# Side-chain swaps in a minibinder against a plasmid stabilization protein

The target was a plasmid stabilization protein from unclassified Betaproteobacteria.

Target sequence: MQIVYRRAAEGEFYEAAVRYEDRSLGLGRRFIAEVDASLQRALEHPAIYAELYRGIRGVSVRGFPYTVYFRAERDRLVVMAVFHDKRDPKVWQGRA

Starting binder sequence: QSAKSLSKSERKIRRRIRRKALRLIKREFGGGDEDEDEEYSPPPPDELASILSEVFPYFREKLANEEEEEEEDDDDDDDDDEEEEEEQ

This is the structural model for those sequences.
Amino acid sequence: MQIVYRRAAEGEFYEAAVRYEDRSLGLGRRFIAEVDASLQRALEHPAIYAELYRGIRGVSVRGFPYTVYFRAERDRLVVMAVFHDKRDPKVWQGRA
Amino acid sequence: QSAKSLSKSERKIRRRIRRKALRLIKREFGGGDEDEDEEYSPPPPDELASILSEVFPYFREKLANEEEEEEEDDDDDDDDDEEEEEEQ
């Protein structure tokens, strides 16, 4: 099973990583690593993450106030959004 | 520490650095010209992290040593919202 990103989610991921690295050198690298770790856990057992909206599930990024929203497909995990926890969920729900 | 401890001009420079870094990353790894429905394989995490670690010191040194070279149209339009302000 492989991981792919929708364009909006890819942009959100890069924007967050850049913002954290600007805040403190090395912090963006840590964010990238924790997002990857979160997605690897979801790859192993995608069904344990409850469906939140129309097939979209979420996994929290450890140590950061971010959640990665994804859809599990037969051969892949599609990242739909990379959102700060305080952001309006209607925005990623519109991508379903 | 916190970006809020920086002066107004320092915050503007930091926003420009972030914008330049983001554009470089999107050029290296993003599609750049595809529509929003396309799906992309992410870069290897170590590769993305390495690029990020290299470009920030470079842009900080370049912008700190020299004036704002009007490479961009506006230097503070897109980042004037200060999203960090709403957090803490």
């Amino acid at each position: 099973m492989q991981i792919v990103y929708r364009r909006a989610a890819e942009g959100e991921f890069y924007e967050a990583a850049v913002r954290y690295e600007d805040r403190s050198l090395g912090l963006g690298r840590r964010f990238i690593a924790e997002v990857d770790a979160s997605l690897q856990r979801a790859l192993e057992h995608p069904a344990i993450y409850a469906e939140l909206y129309r097939g979209i599930r979420g996994v929290s990024v450890r140590g950061f106030p971010y959640t990665v929203y994804f859809r599990a497909e037969r051969d892949r995990l599609v990242v739909m959004a990379v959102f700060h926890d305080k952001r309006d969920p209607k925005v990623w729900q519109g991508r379903a | 520490q916190s970006a809020k401890s920086l002066s107004k001009s320092e915050r503007k420079i930091r926003r420009r650095i972030r914008r330049k870094a983001l554009r470089l990353i999107k050029r290296e790894f993003g599609g750049g010209d595809e529509d929003e429905d396309e799906e992309y394989s992410p870069p290897p995490p170590d590769e993305l992290a390495s690029i990020l670690s290299e470009v920030f010191p470079y842009f900080r040194e370049k912008l700190a040593n020299e004036e704002e070279e009007e490479e961009e149209d506006d230097d503070d339009d897109d980042d004037d919202d200060e999203e960090e302000e709403e957090e803490q």

All structures were predicted, and each verdict on binding was computed from the modelled interface rather than measured.

## The first helix and the connecting loop

Trial 1 put arginine in place of the binder's Leu24 and glutamine in place of its Glu36, and the design ranked better than the start. Position 24, in the first helix, had no steady target contact either way. Position 36, in the loop between the helices, had grazed the target's Arg6 and Arg7 and now grazed only Arg7, while binder Asp37 lost its salt bridge to Arg6. These contacts did not explain the gain. Both swaps were kept, and this design became the incumbent, the best so far.

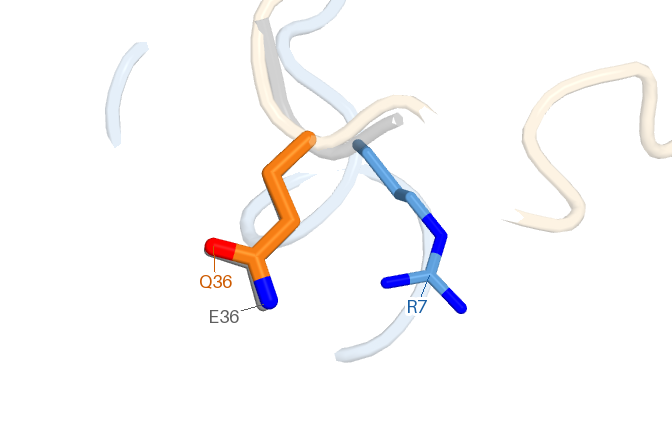
Glutamine in place of binder Glu36 near target Arg7, with the old side chain in gray, the new one in orange and target residues in blue. In every panel, a dashed line is a polar contact in that particular model; the text follows the consensus of the predictions, so the two can differ.

In trial 2, histidine in place of Arg14 and glutamine in place of Glu38 were predicted to improve binding. In the first helix, His14 traded the arginine's salt bridge with target Asp22 for packing and still hydrogen-bonded to that residue. Position 38 remained in marginal contact with target Tyr5, Arg6 and Arg7. Binder Leu22 gained packing on target Val18, although binder Leu52 lost it. Neither swap could be credited alone, and both were carried forward.

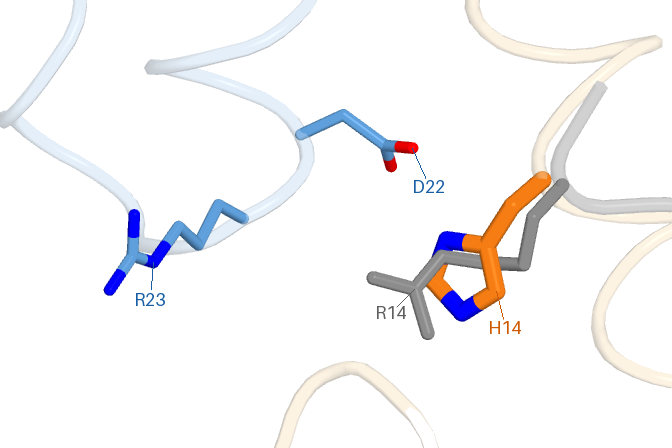
Histidine in place of binder Arg14, with target Asp22 and Arg23.

Trial 3 introduced aspartate in place of Phe29 and leucine in place of Pro42. The variant ranked far lower and could not be placed reliably on the target. Phe29, in the first helix, had only skimmed target Glu10 and Tyr14, whereas Pro42, in the loop, had rested on target Ile3 and Tyr5. An acid near Glu10 or the loss of proline's rigidity could each have been responsible. The incumbent stayed.

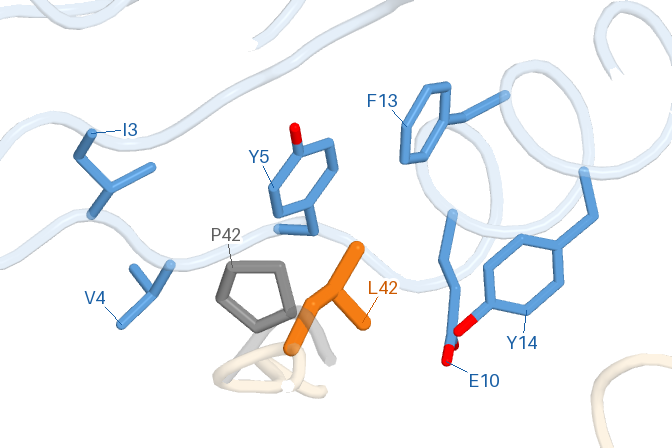
Leucine in place of binder Pro42, with target Ile3, Val4, Tyr5, Glu10, Phe13 and Tyr14.

With proline in place of Gln36, trial 4 ranked about level with the incumbent. The faint contact with target Arg7 disappeared, as did a hydrogen bond from the binder's Gly32 backbone to the same arginine. This stretch of loop apparently contributed little at this stage, and Gln36 was retained.

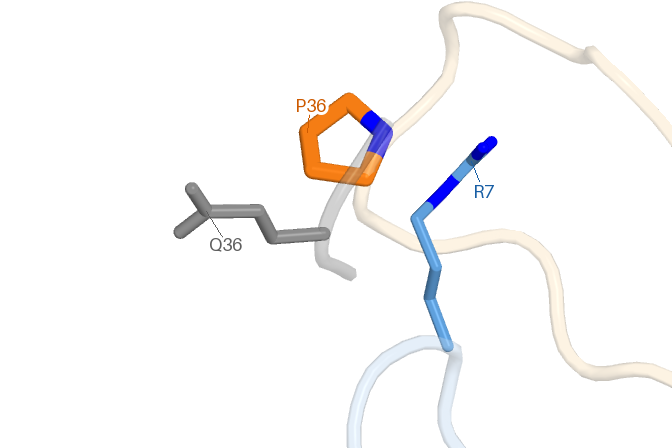
Proline in place of binder Gln36, with target Arg7.

Valine in place of Tyr40, in trial 5, was predicted to stabilize the complex. Both residues formed a backbone hydrogen bond with target Tyr5 and packed on target Glu10, but valine lay against Tyr5 where tyrosine had lain against Arg7. Binder Gln38 also gained a backbone hydrogen bond with Arg7, replacing the one from binder Gly32. Valine favors an extended backbone, so it may have helped the loop pair with the target's strand. The variant became the incumbent.

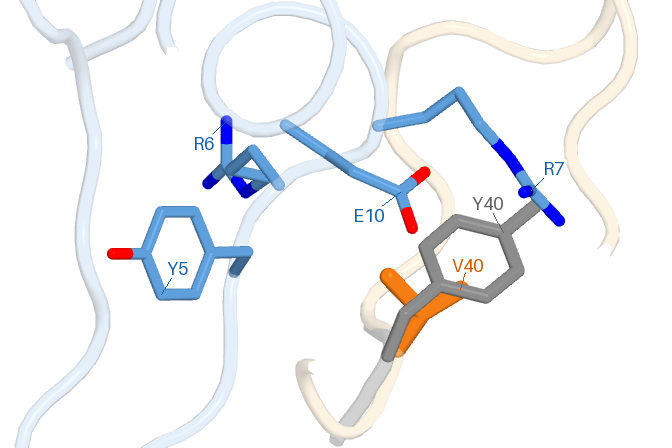
Valine in place of binder Tyr40, with target Tyr5, Arg6, Arg7 and Glu10.

## The second helix and the strand-facing segment

Trial 6 combined leucine in place of Ala3 with alanine in place of Leu48, and was predicted to bind much more weakly. Position 3 made no lasting target contact in either form. Leu48, in the second helix, had packed on target Phe13, Tyr14 and Ile32, of which alanine reached only Ile32. Underfilling this hydrophobic patch was the likely cause, and the pair was dropped.

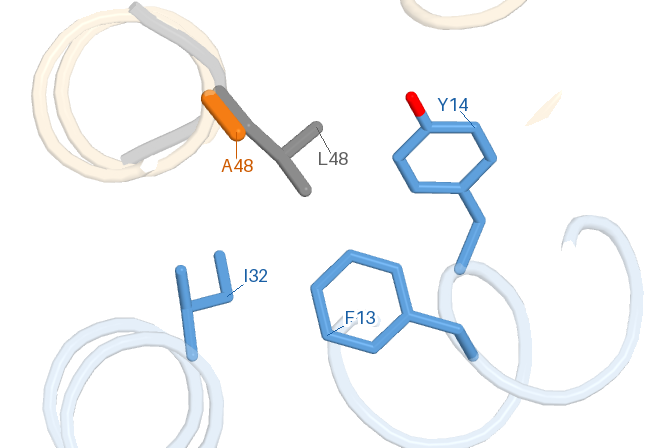
Alanine in place of binder Leu48, with target Phe13, Tyr14 and Ile32.

Asparagine in place of Phe56 ranked far worse in trial 7 and was not kept. Farther along the second helix, the phenyl ring had covered target Val18, Glu21 and Asp22, whereas asparagine merely brushed Glu21 and Leu25. Even acidic side chains offer carbon atoms to pack against, and the result suggested that this surface needed a sizeable nonpolar partner.

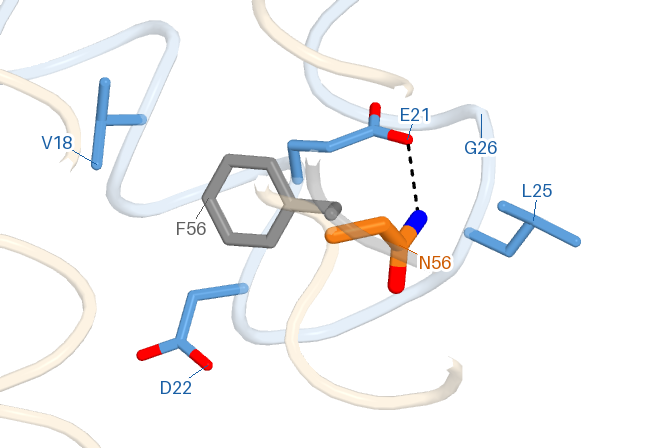
Asparagine in place of binder Phe56, with target Val18, Glu21, Asp22, Leu25 and Gly26.

In trial 8, serine in place of Glu39 and leucine in place of Ala49 were predicted to impair binding severely. Ser39 packed on target Val4 but gave up the salt bridges to target Arg6 and Arg76. Leu49, in the second helix, added target Ile32 to alanine's contact with Arg29. Binder Val40 meanwhile lost its packing on target Tyr5 and Glu10, and binder Pro42 left target Ile3. Lost charge pairing or extra bulk under the helix might have unsettled the loop. Neither swap was adopted.

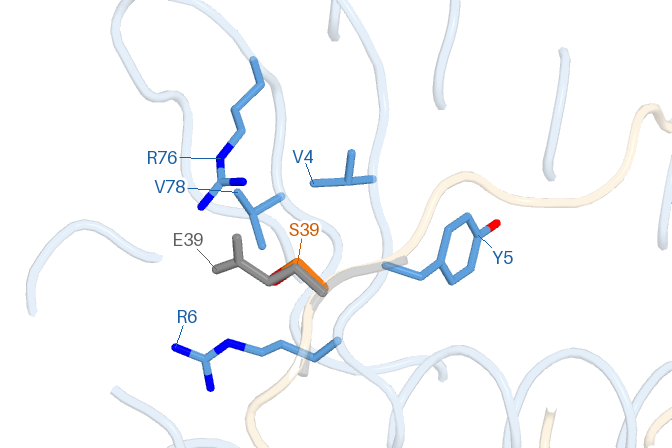
Serine in place of binder Glu39, with target Val4, Tyr5, Arg6, Arg76 and Val78.

Trial 9 placed asparagine in place of Leu52 and isoleucine in place of Arg60, both in the second helix, and ranked far below the incumbent. No dependable binding arrangement was predicted. Leu52 had nestled against target Ala17, Glu21, Gly28 and Ile32, a setting probably ill suited to a polar amide. Arg60 had formed a salt bridge and a hydrogen bond with target Asp22, which isoleucine's side chain cannot do. Both swaps were discarded.

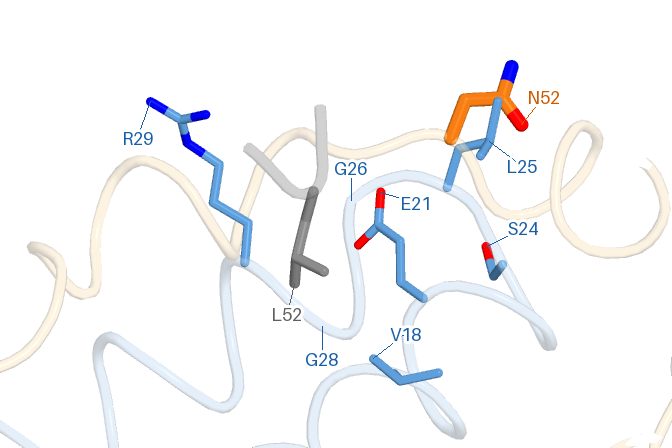
Asparagine in place of binder Leu52, laid onto the earlier design's pose, with target Val18, Glu21, Leu25, Gly28 and Arg29 among the residues drawn.

Aspartate in place of Glu39 and glutamate in place of Phe56, in trial 10, were predicted to destabilize the complex strongly. Asp39 preserved the salt bridges to target Arg6 and Arg76, although binder Gln38 lost its backbone bond with target Arg7. Glu56 packed on target Leu25 but brought a negative charge close to target Glu21. That repulsion, together with the missing ring, seemed the likelier cause. The incumbent was unchanged.

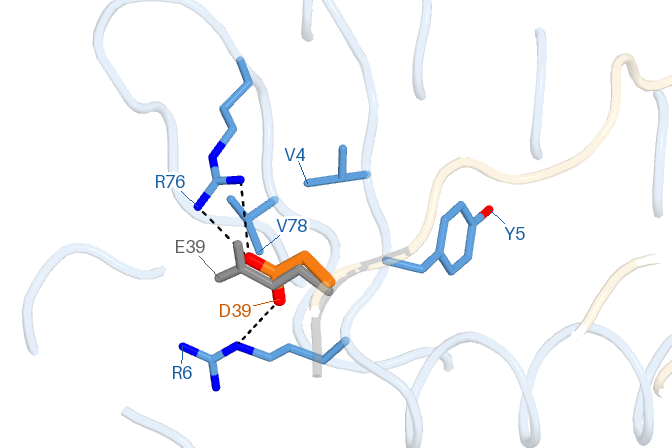
Aspartate in place of binder Glu39, with target Val4, Tyr5, Arg6, Arg76 and Val78.

Trial 11 carried asparagine in place of Asp37 and glutamine in place of Arg60, and its rank hardly moved. Position 37 only grazed target Arg6 either way. Gln60 lost the arginine's bonds to target Asp22, while binder Glu34 picked up a salt bridge with target Arg7. Unless such gains masked a loss, Arg60 was dispensable, which pointed toward Leu52 as the costlier loss in trial 9. The swaps were not taken forward.

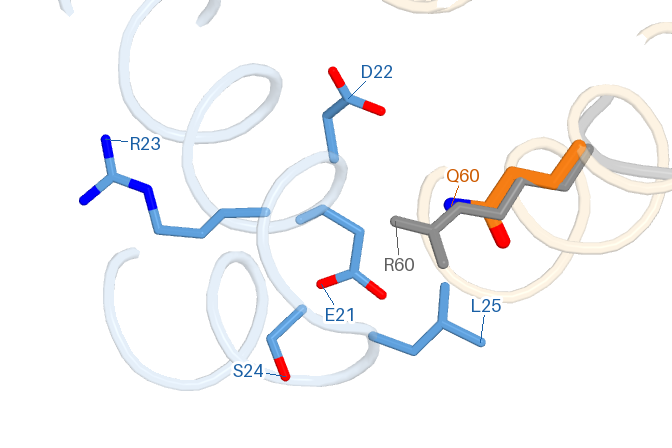
Glutamine in place of binder Arg60, with target Glu21, Asp22, Arg23, Ser24 and Leu25.

For trial 12, valine in place of Glu39 and leucine in place of Phe56 left predicted binding essentially unchanged. Val39 exchanged the salt bridges for packing on target Val4, Tyr5 and Arg6. Leu56 still covered target Glu21 and Asp22, and binder Leu52 took over the contact with target Val18. Position 39 thus appeared not to require a charge, nor position 56 an aromatic ring, provided nonpolar packing remained. The incumbent was retained.

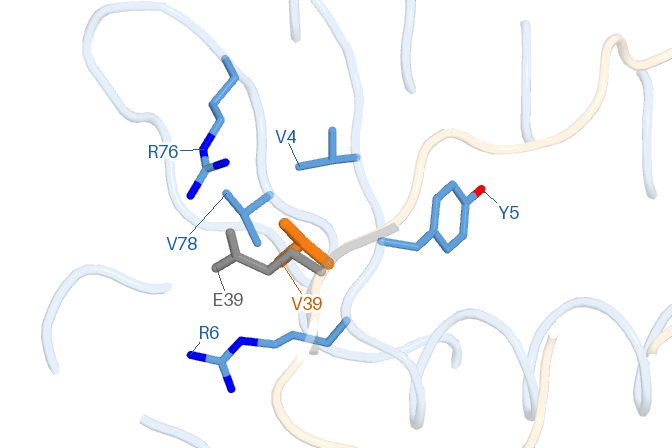
Valine in place of binder Glu39, with target Val4, Tyr5, Arg6, Arg76 and Val78.

## The margins of the interface and the loop

Tryptophan in place of Val55 ranked lower in trial 13 and was set aside. Neither side chain at this second-helix position made steady contact with the target. Binder Glu39 came near the like-charged target Glu73, but the contacts offered no clear explanation. The large ring may have disturbed the binder's own packing.

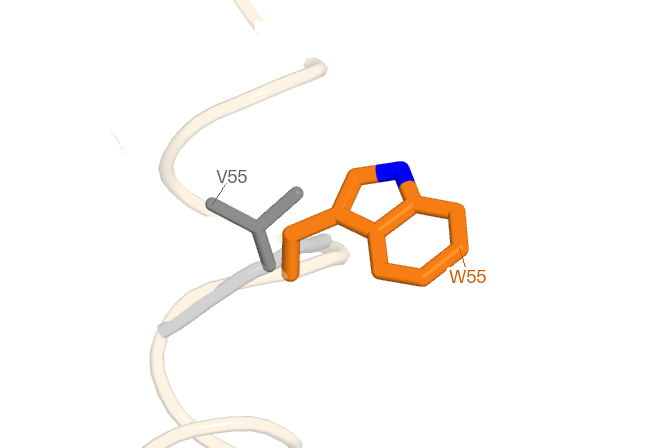
Tryptophan in place of binder Val55, with no target residue close enough to be drawn.

Trial 14 paired asparagine in place of Gln36 with phenylalanine in place of Pro43, and was predicted to bind more weakly. In the incumbent, Gln36 now hydrogen-bonded to the backbone of target Ala8, whereas the shorter Asn36 only packed there. Pro43 had rested on target Tyr14, which Phe43 scarcely reached, and binder Glu39 lost its salt bridge to target Arg6. Either swap could have loosened the loop, and neither was kept.

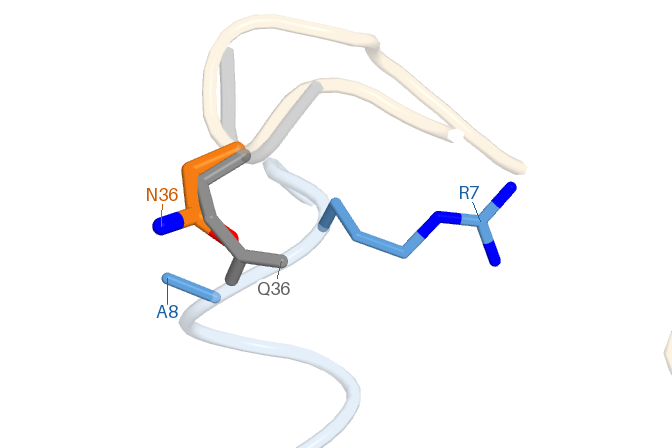
Asparagine in place of binder Gln36, with target Arg7 and Ala8.

In trial 15, asparagine in place of Asp37 and aspartate in place of Glu39 ranked on a par with the incumbent, which stayed. Asn37 gained a backbone hydrogen bond to target Arg6, and Asp39 held the salt bridges to Arg6 and Arg76 while packing on target Val4. The shorter acid therefore seemed adequate, supporting the inference that Glu56 drove the decline in trial 10.

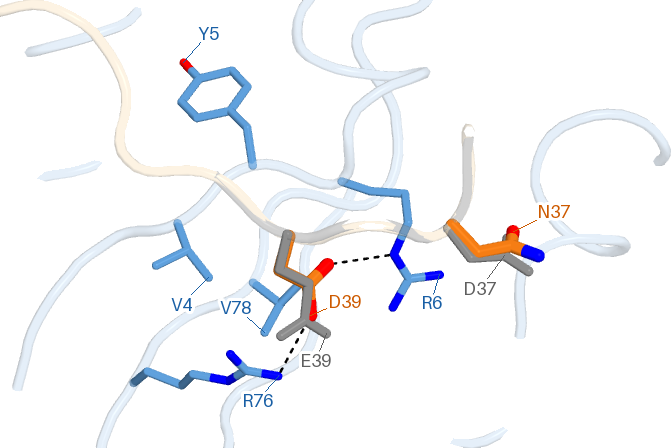
Aspartate in place of binder Glu39 and asparagine in place of binder Asp37, with target Val4, Tyr5, Arg6, Arg76 and Val78.

Trial 16 tested leucine in place of Ala3 alone and ranked neither better nor worse, so it was not adopted. This N-terminal position again had no steady target contact, and the result placed the large loss in trial 6 on the removal of Leu48. Binder Glu39 approached target Glu73 here too, without penalty, making that approach an unlikely explanation for trial 13.

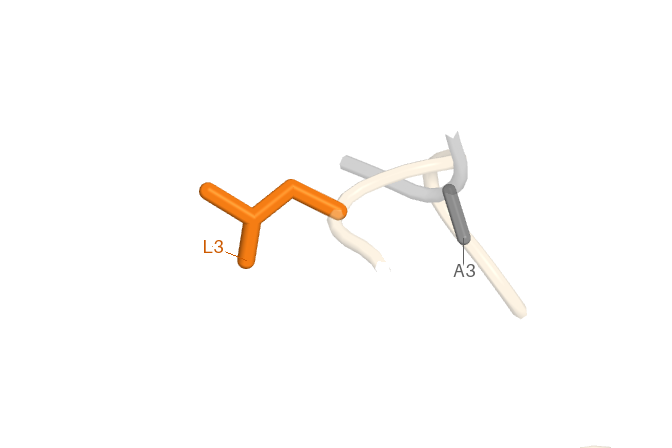
Leucine in place of binder Ala3, with the old binder laid onto the new pose and no target residue close enough to be drawn.

## The helical faces and their neighboring positions

Glutamate in place of Ala21 and glutamate in place of Leu48, in trial 17, ranked far worse, and the binder's position on the target became uncertain. Ala21, in the first helix, had sat against target Val18, and Leu48 against target Phe13, Tyr14 and Ile32. Burying a carboxylate on either nonpolar surface would cost it its surrounding water with no positive partner in return. The effects could not be separated, and the pair was rejected.

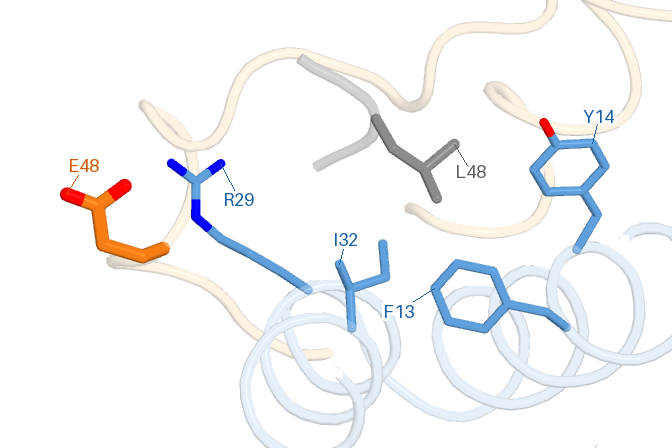
Glutamate in place of binder Leu48, laid onto the earlier design's pose, with target Phe13, Tyr14, Arg29 and Ile32.

Trial 18 used asparagine in place of Ile17 and lysine in place of Phe56, and was predicted to impair binding greatly. Ile17, in the first helix, had been only at the edge of target Asp22, and neither new residue held a steady target contact. The binder shifted, and its Ser53 lost a hydrogen bond to target Arg29. Despite the nearby target Glu21 and Asp22, lysine formed no salt bridge, consistent with position 56 needing nonpolar packing more than charge. The incumbent stood.

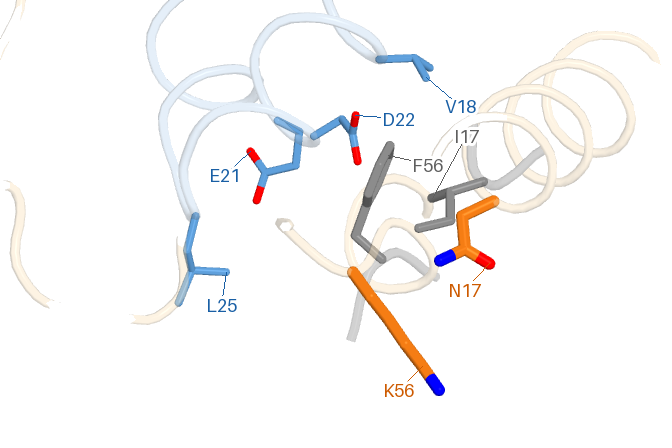
Lysine in place of binder Phe56 and asparagine in place of binder Ile17, with target Val18, Glu21, Asp22 and Leu25.

In trial 19, glutamine in place of Asp35 and glutamate in place of Pro45 ranked much lower and yielded no trustworthy model of the complex. Asp35, in the loop, had lightly brushed target Arg7. Pro45, at the start of the second helix, had packed on target Asp36, so glutamate may have introduced repulsion while removing a rigid helix start. Neither swap was isolated, and neither was kept.

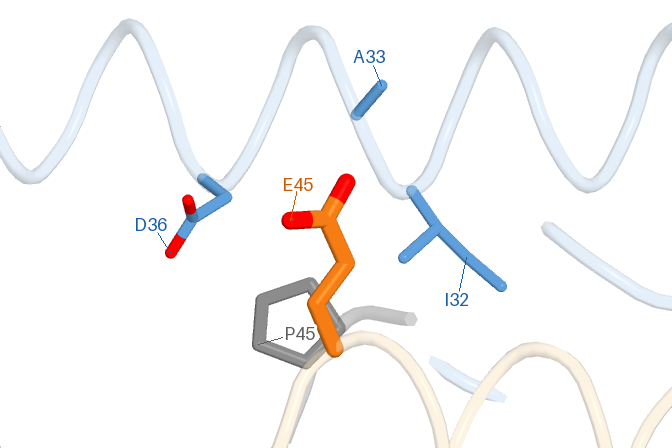
Glutamate in place of binder Pro45, with target Ile32, Ala33 and Asp36.

## The interface as a whole

The best design was that of trial 5, which carried His14, Arg24, Gln36, Gln38 and Val40. It ranked far better than the start, and its interface was predicted with confidence.

Final binder sequence: QSAKSLSKSERKIHRRIRRKALRRIKREFGGGDEDQDQEVSPPPPDELASILSEVFPYFREKLANEEEEEEEDDDDDDDDDEEEEEEQ

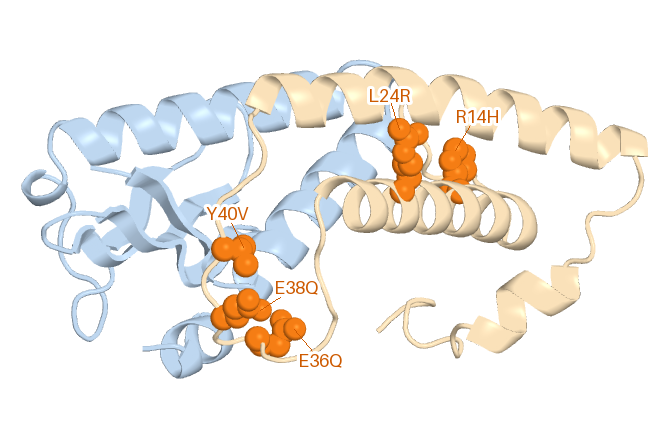
The whole final complex, with the target in pale blue, the binder in pale orange and the side chains that differ from the start as orange spheres.

The predictions favored a nonpolar face on the binder's second helix. Position 48 needed a leucine-sized side chain against target Phe13, Tyr14 and Ile32. Position 56 needed a large hydrophobic one, phenylalanine or apparently leucine, over target Glu21 and Asp22. Leu52 between them probably mattered too, though it was never changed alone. The first helix added packing from Ala21, Leu22 and Ile25 around target Tyr14 and Val18, with His14 and Arg18 meeting target Asp22.

Along the target's strand, the predictions favored backbone pairing from binder Gln36, Gln38 and Val40, with valine preferred to tyrosine at position 40. Binder position 39 accepted an acid facing target Arg6 and Arg76, or a valine that packed on the strand. The salt bridges from binder positions 14 and 60 appeared replaceable.

The predictions argued against shrinking binder Leu48, placing polar or charged residues at positions 48, 52 or 56, and putting tryptophan at position 55. They also favored keeping Ala21 and Ala49 small and leaving Pro42, Pro43 and Pro45 intact. Of these warnings, only those on shrinking Leu48, asparagine at 56 and tryptophan at 55 were isolated, and the rest were inferred from paired swaps.